# Substitutions in a helical minibinder against a Thioclava plasmid mobilization protein

A helical surface that mixes leucines, valines and alanines with glutamates, arginines and histidines poses a double problem: a binder must cover the nonpolar side chains while accommodating the polar ones beside them. The target here, a plasmid mobilization protein from Thioclava, offers such a surface, and the binder is a 71-residue miniprotein with two helices joined by a loop.

Target sequence: MMAKRREKEIKVRLTSDELAIIDRRRKAAGSATRGKFLRERCLGTPRDTQFEATEIAGHLGRLGLAVNGLAPHETDATLELAKEVRELTTAIRRWSEG

Starting binder: SPSLAELEAEMRRILAEFDEARDRLFELGAELRAENTEETQREVERVARRARRLNGEAAETFDQMKAKRAQ

Co-folded model of the target and the binder:
């Protein structure tokens, strides 16, 4: 059986402010497209190794964004946190691709 | 030794604590931008150190989850 194509679409009207918020949250979640992000938020992600790695990486990514938002008030501890979070995120993504 | 289900539950607990730390850092960032005080900077340091401990726990739990799934 071939994989099912997505054939349905819906139209959602948004203000520019609402779209900016959605894009900020999409980037924080690590989703490459608006459609993927919205499907993930409304339907959840499929359960598999990729799903669980993506969930963990999503939490780590949002923490990294909070650290970036401390600028220019970063400290040694917050910079080390960001580094360590990136390292763990990399390890998780590498495992999910193998 | 813990089961995969127990490891997944532990990971979800750790991630919930990450979210709390994230929200706290967002609040502290806003406070620093409004008024940069030594007290607020010390709180940032405290939250960051806690988050670093949680990150280490997540890394260990993740390694154990990988091992269970390879069996």
């Amino acid at each position: 059986m071939m994989a099912k194509r997505r054939e349905k679409e819906i139209k959602v009207r948004l203000t520019s402010d609402e779209l900016a918020i959605i894009d900020r949250r999409r980037k924080a979640a690590g989703s490459a497209t608006r459609g993927k992000f919205l499907r993930e938020r409304c339907l959840g992600t499929p359960r598999d190794t990729q799903f669980e790695a993506t969930e963990i990486a999503g939490h780590l990514g949002r923490l990294g964004l909070a650290v970036n938002g401390l600028a220019p008030h970063e400290t040694d501890a917050t910079l080390e946190l960001a580094k360590e979070v990136r390292e763990l995120t990399t390890a998780i993504r590498r495992w999910s691709e193998g | 030794s813990p089961s995969l289900a127990e490891l997944e539950a532990e990971m979800r607990r750790i991630l919930a604590e990450f979210d709390e730390a994230r929200d706290r850092l967002f609040e502290l960032g806003a406070e620093l931008r409004a008024e940069n005080t030594e007290e607020t900077q010390r709180e940032v340091e405290r939250v960051a150190r806690r988050a670093r401990r949680l990150n280490g726990e997540a890394a260990e739990t993740f390694d154990q989850m990988k091992a269970k799934r390879a069996q």

All structures and effects on binding described here come from computer prediction, not from measurement. Each trial changes the binder and is compared with the best design so far, initially the starting design.

## Contact positions along the two helices

Trial 1 is Ala51Gly, which removes a methyl group on the binder's second helix that rests against the target's Leu81. Predicted binding is about the same, and the alanine stays. Glycine only grazes Leu81, while the binder's Asn55 gains a contact with the target's Glu84. The methyl seems to contribute little by itself.

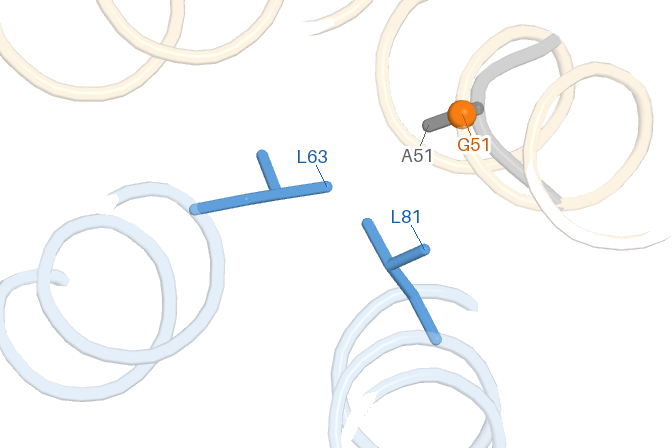
Ala51Gly beside the target's Leu63 and Leu81, with the old side chain in gray, the new residue in orange and target residues in blue. These views use one predicted model apiece and draw its polar contacts as dashes; the discussion ignores those that don't recur across predictions.

In trial 2, Glu45Phe replaces a residue lying against Thr75 in the target's loop. The variant underperforms in silico and is dropped. The ring settles on the target's Ala77 instead, and the binder's Glu8 and Met65 pick up the target's Phe51. An alanine offers a large ring little cover, which may make it a poor exchange for a readily solvated glutamate.

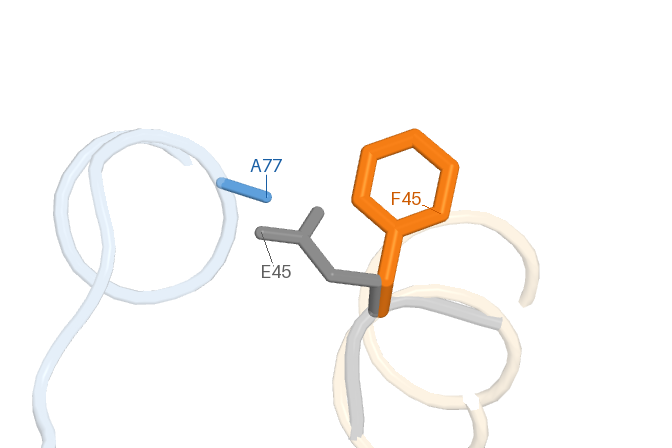
Glu45Phe near the target's Ala77, with the old binder overlaid on the new pose.

Trial 3, Arg22Tyr, changes a first-helix residue that touches the target's Leu63 and Arg62, placing two positive charges close together. Predicted binding hardly moves, so Arg22 remains. Tyrosine ends the charge pairing and contacts the target's Arg62 and Ala66, but the binder's Phe26 loses Ala66. These changes may cancel, even with new contacts to the target's Phe51 farther along.

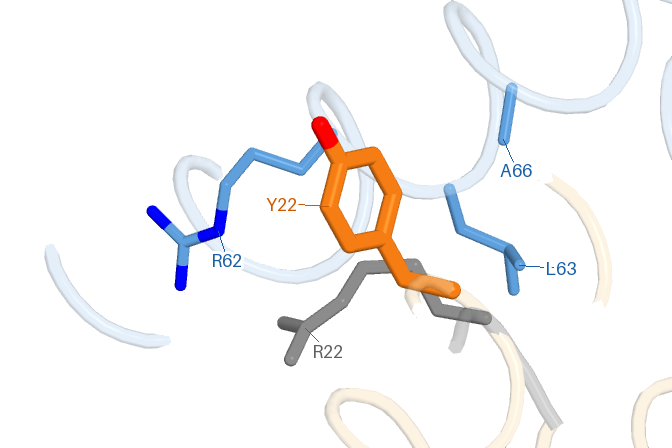
Arg22Tyr with the target's Arg62, Leu63 and Ala66.

Trial 4 combines Val44Leu + Phe62Gln. The valine lightly brushes the target's Leu70 and Thr78, and the phenylalanine sits against its Ile92 and Trp95. The pair is predicted to be severely damaging and is discarded. No reliable pose emerges. Putting an amide into a nonpolar patch is a plausible cause, though the larger leucine could also be responsible.

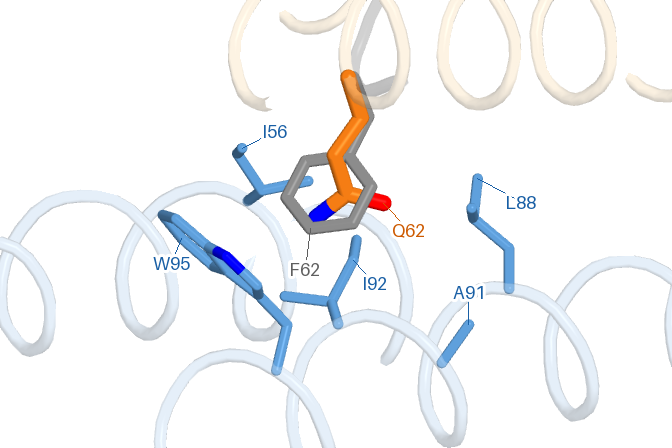
Phe62Gln overlaid on the earlier design's pose, near the target's Ile56, Leu88, Ile92 and Trp95.

Met11Lys + Phe62Ala, trial 5, alters the methionine resting on the target's Ile56 and the same ring beside Ile92 and Trp95. This variant is a far poorer predicted binder and is not kept. Again the complex cannot be modelled with confidence. Adding a charge and removing a ring probably disrupts this hydrophobic region, but their shares cannot be separated.

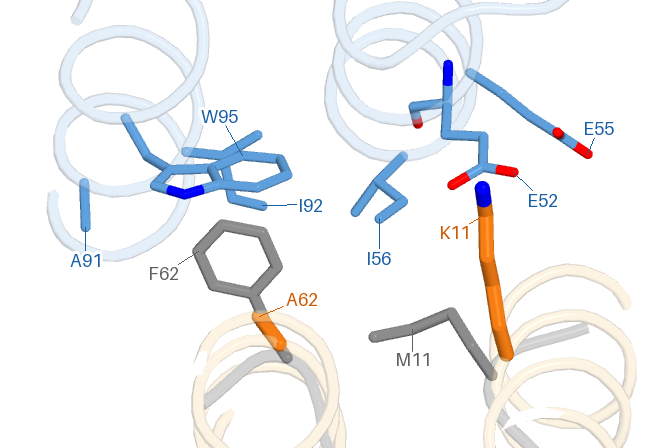
Met11Lys + Phe62Ala overlaid on the earlier design's pose, near the target's Ile56, Ile92 and Trp95.

Trial 6 makes Leu15Phe + Ala51Arg, where leucine contacts the target's Ile56 and His59 and alanine contacts Leu81. Predicted binding is much weaker, and neither substitution is retained. There is no trustworthy pose to inspect. Both side chains grow, so crowding at either site is possible.

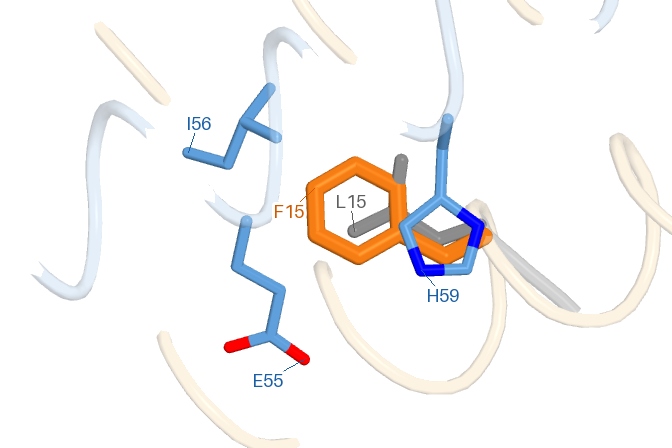
Leu15Phe overlaid on the earlier design's pose, with the target's Glu55, Ile56 and His59.

## Polar contacts at the loop and along the edges

Trial 7 is Arg33His, at a residue that hydrogen-bonds to the backbone of the target's Gly69. The substitution is predicted to be tolerated, without a gain, and Arg33 stays. Histidine bonds to the backbone of both Gly69 and Ala71, suggesting that this spot needs neither arginine's length nor its charge.

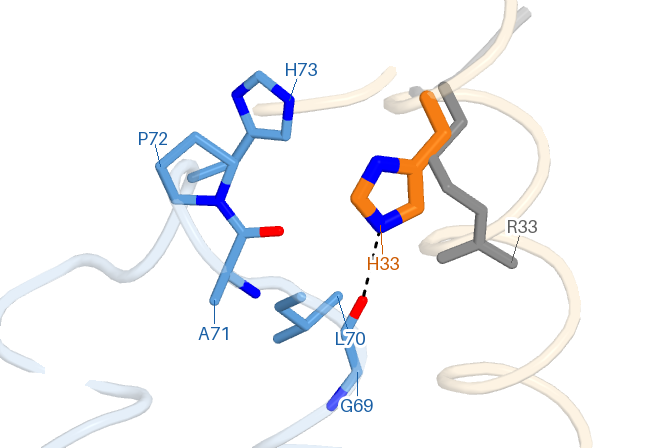
Arg33His beside the target's Gly69, Ala71 and His73, with the old binder overlaid on the new pose.

In trial 8, Asn36His + Lys66Leu changes the binder's loop residue against the target's His73 and a lysine lying on its Trp95. The variant performs about equally in silico and is not adopted. Both contacts persist, and the binder's Gln41 adds a hydrogen bond to the His73 backbone. Leucine can plausibly stand in for the hydrocarbon part of lysine.

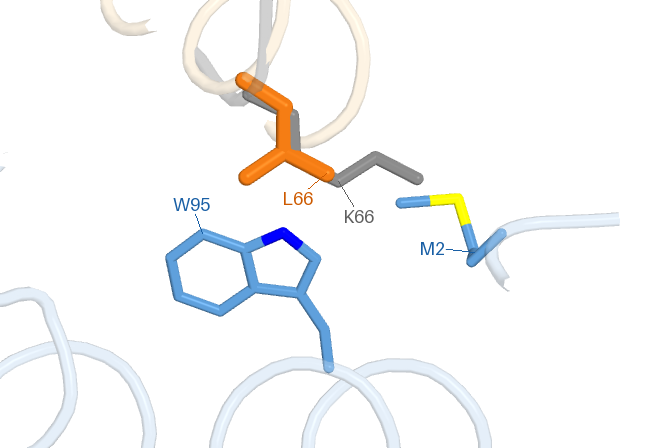
Lys66Leu with the target's Met2 and Trp95, the old binder overlaid on the new pose.

Trial 9 pairs Asp19His + Lys66Asn. The aspartate hydrogen-bonds to the target's His59, and the lysine covers part of Trp95. This design is predicted to bind far worse and is set aside. The binder's His19 finds no stable partner, whereas Asn66 still touches Trp95 and hydrogen-bonds to it. The lost His59 bond is a likely cost, although the shorter, polar residue at 66 may contribute.

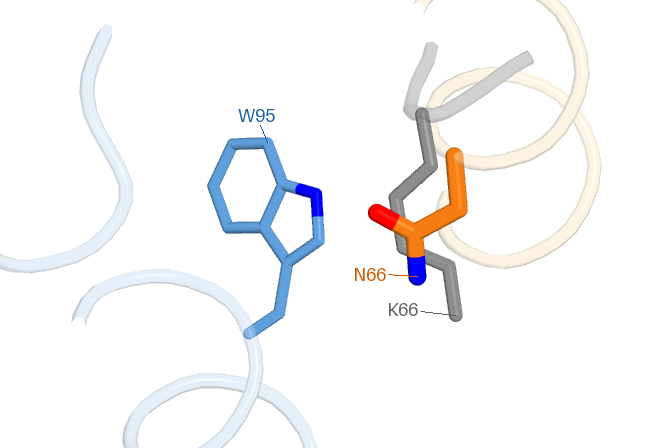
Lys66Asn beside the target's Trp95.

Arg52Glu, in trial 10, reverses a charge that forms a salt bridge with the target's Glu84, on a side chain that also touches Glu80 and Leu81. Predicted binding is weaker, so arginine stays. The new glutamate lies near both target glutamates and no longer contacts Leu81. Repulsion in place of attraction is the likely explanation.

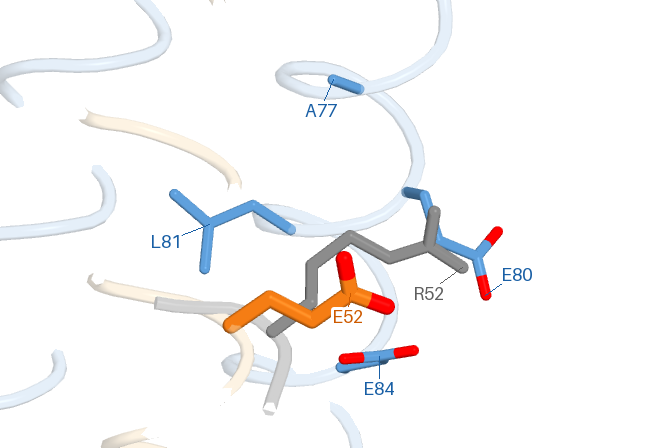
Arg52Glu among the target's Ala77, Glu80, Leu81 and Glu84.

## The surface around the target's Ala66, Leu70 and Ala77

Trial 11 introduces Phe26Tyr + Gly29Ala. The ring lies on the target's Ala66, and the glycine makes only marginal contact with Leu70. The pair outperforms the starting design in silico and becomes the best design so far. Tyrosine keeps the Ala66 contact and alanine now packs against Leu70, although the binder's Arg33 loses its bond to the target's Gly69. A methyl could both fill a gap and stabilize the helix, but neither substitution is tested alone.

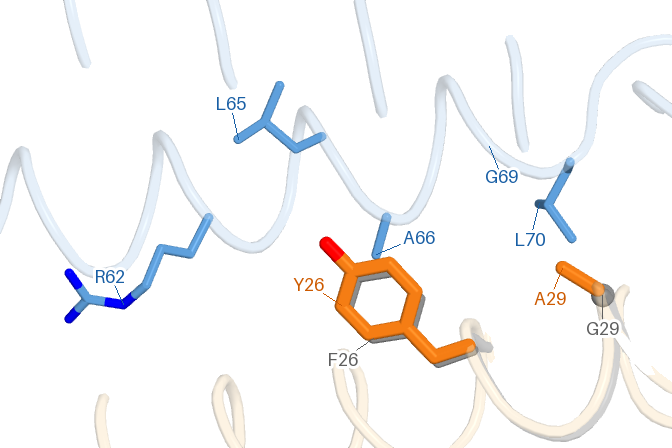
Phe26Tyr + Gly29Ala with the target's Arg62, Leu65, Ala66, Gly69 and Leu70.

Trial 12, Arg49Glu, now on the design carrying Tyr26 and Ala29, changes a residue that just reaches the target's Ala77. The prediction for binding is essentially unchanged, and Arg49 remains. Glutamate rests against Ala77. Unlike position 52, this site has no salt bridge with the target to lose, which may explain its indifference to charge.

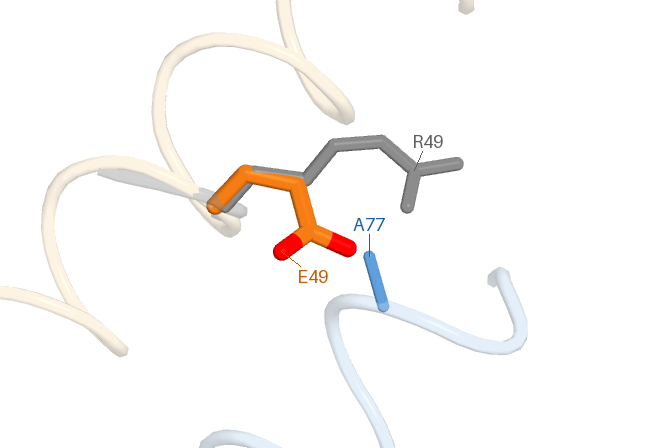
Arg49Glu beside the target's Ala77.

In trial 13, Leu32Gln replaces a leucine packed against the target's His73. The substitution is predicted to be highly damaging and is rejected. Glutamine touches the target's Ala71 and hydrogen-bonds to its backbone, but the binder's residues 32 and 36 both lose His73. The new bond apparently cannot make up for the lost packing around that ring.

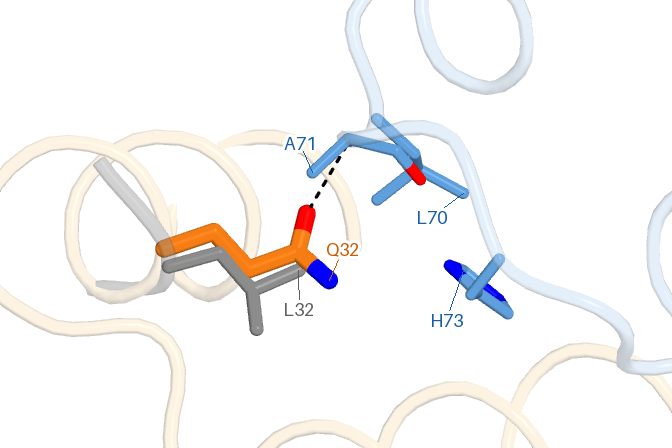
Leu32Gln near the target's Leu70, Ala71 and His73, with the old binder overlaid on the new pose.

Trial 14 is Leu15Met + Leu25Val. The first leucine contacts the target's Ile56 and His59, and the second skims Leu63, Ala66, Val67, Leu70 and Leu81. The variant underperforms by a wide margin in silico and is abandoned. Methionine keeps both partners, and valine sits more closely on all of its neighbours except Leu81. However, the binder's Val44, Glu45 and Ala48 lose the target's Leu70, Thr75 and Thr78, respectively. The smaller, branched valine may shift the helices, though methionine's role is unresolved.

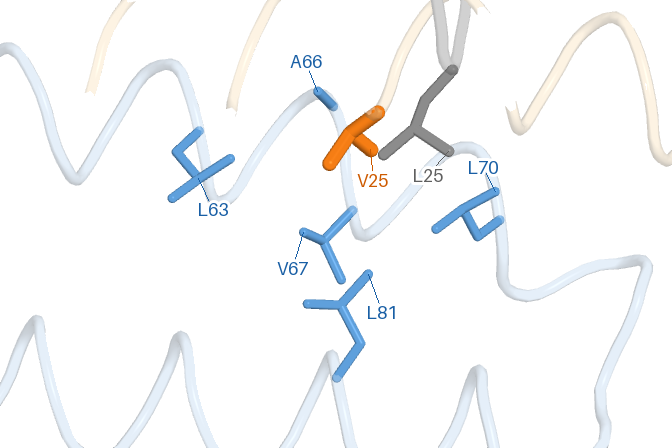
Leu25Val with the target's Leu63, Ala66, Val67, Leu70 and Leu81.

## The central interface and its rim

Trial 15 brings together Arg22Trp + Arg52His. The first arginine touches the target's Arg62 and Leu63, and the second bridges to Glu84 while contacting Glu80 and Leu81. Predicted binding is comparable, and the pair is not carried forward. The binder adopts a different pose, with Trp22 on the target's Ala82 and Arg86, and His52 on its Val67. The result therefore says little about either substitution in the original arrangement.

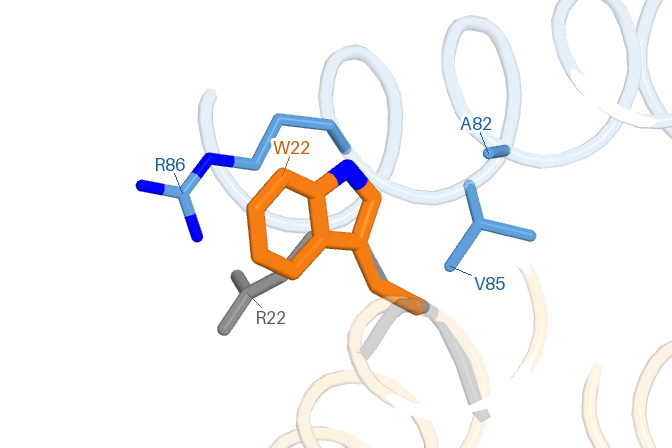
Arg22Trp near the target's Ala82, Val85 and Arg86, with the old binder overlaid on the new pose.

Gln41Asn, trial 16, shortens a side chain at the fringe of the target's His73 and Thr75. The variant is neither a better nor a poorer predicted binder, so glutamine stays. Asparagine keeps only a faint contact with His73, and the binder's Arg22 gains the target's Ala66. There was probably little to lose here.

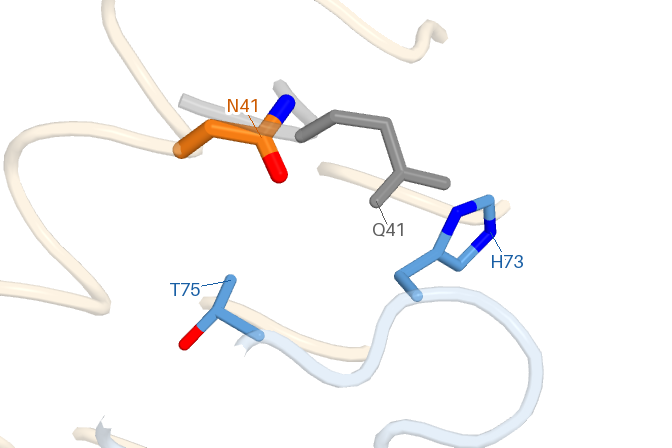
Gln41Asn beside the target's His73 and Thr75.

Trial 17, Arg52Phe, again removes the target Glu84's salt-bridge partner, which also lies along Glu80 and Leu81. The design is predicted to bind worse and is not kept. Phenylalanine touches all three residues but cannot pair with a carboxylate. Together with Arg52Glu, this suggests that positive charge matters in this pose.

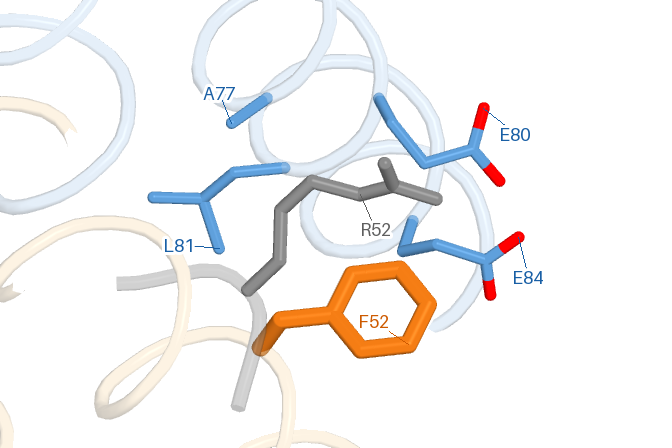
Arg52Phe among the target's Ala77, Glu80, Leu81 and Glu84.

In trial 18, Asn55Phe replaces an amide that hydrogen-bonds to the backbone of the target's Glu84 and contacts Val85 and Leu88. Predicted binding is far weaker, and Asn55 is retained. The variant yields no dependable pose. Despite the nonpolar neighbours, the ring is probably too large, and it cannot supply the hydrogen bond.

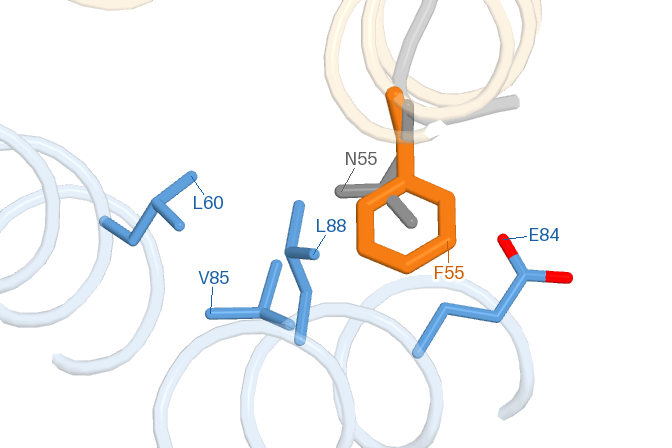
Asn55Phe overlaid on the earlier design's pose, with the target's Leu60, Glu84, Val85 and Leu88.

Trial 19 is Phe18Leu, at a ring packed against the target's Leu60 and Leu63. The substitution is predicted to be advantageous and joins Tyr26 and Ala29 in the best design so far. Leucine touches the same two residues only lightly, so its own contacts do not explain the gain. A smaller side chain may let the surrounding helices fit together more comfortably.

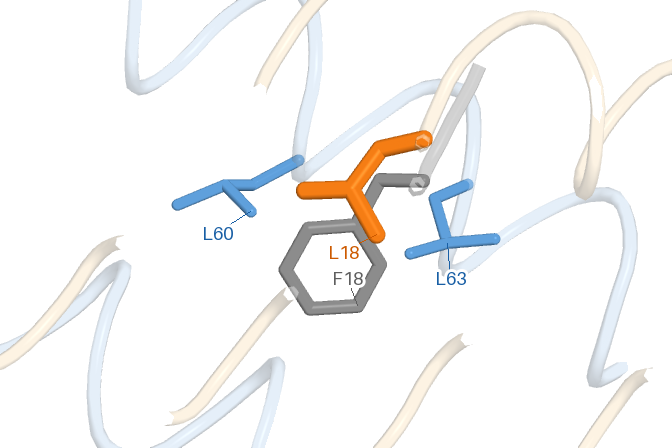
Phe18Leu beside the target's Leu60 and Leu63.

## What the target wants from a binder

The overall best design carries Phe18Leu + Phe26Tyr + Gly29Ala. It is a far better predicted binder than the starting design, and its interface is modelled with confidence.

Final binder: SPSLAELEAEMRRILAELDEARDRLYELAAELRAENTEETQREVERVARRARRLNGEAAETFDQMKAKRAQ

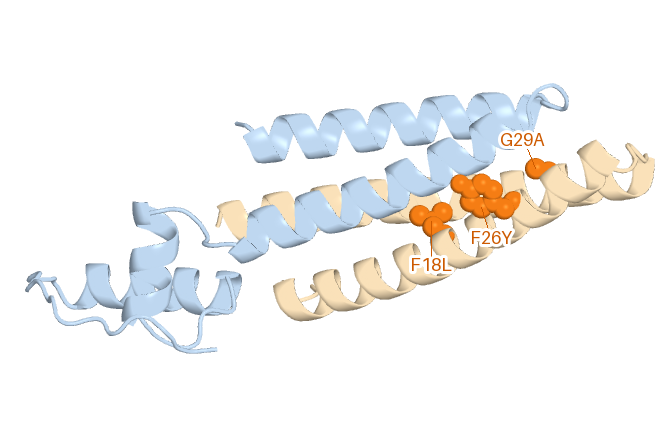
The whole final complex, with the target in pale blue, the binder in pale orange and the side chains that differ from the start as orange spheres.

The predictions favor well-fitted nonpolar side chains along the target's helices. At one end, the binder's Met11, Leu15 and Phe62 cover the target's Ile56, with Phe62 also reaching Ile92 and Trp95. The evidence for keeping them, and Leu25, comes only from paired substitutions. In the middle, leucine is preferred to phenylalanine at binder position 18. Nearer the loop, Tyr26 and Ala29 are favored as a pair over the target's Ala66 and Leu70, and Leu32 is preferred to glutamine against its His73.

The favored polar groups have specific partners: the binder's positive Arg52 beside the target's Glu80 and Glu84, its compact Asn55 at the Glu84 backbone and, less certainly, its Asp19 at the target's His59. Binder positions 22, 33, 41 and 49 accept the single alternatives tried, as does 51 with glycine, and histidine at 36 with leucine at 66 is tolerated as a pair.

The predictions argue against phenylalanine at binder positions 45, 52 and 55, a negative charge at 52, and polar replacements for the nonpolar contact residues. On this target, the size and chemistry of a side chain appear to matter more than how many neighbours it touches.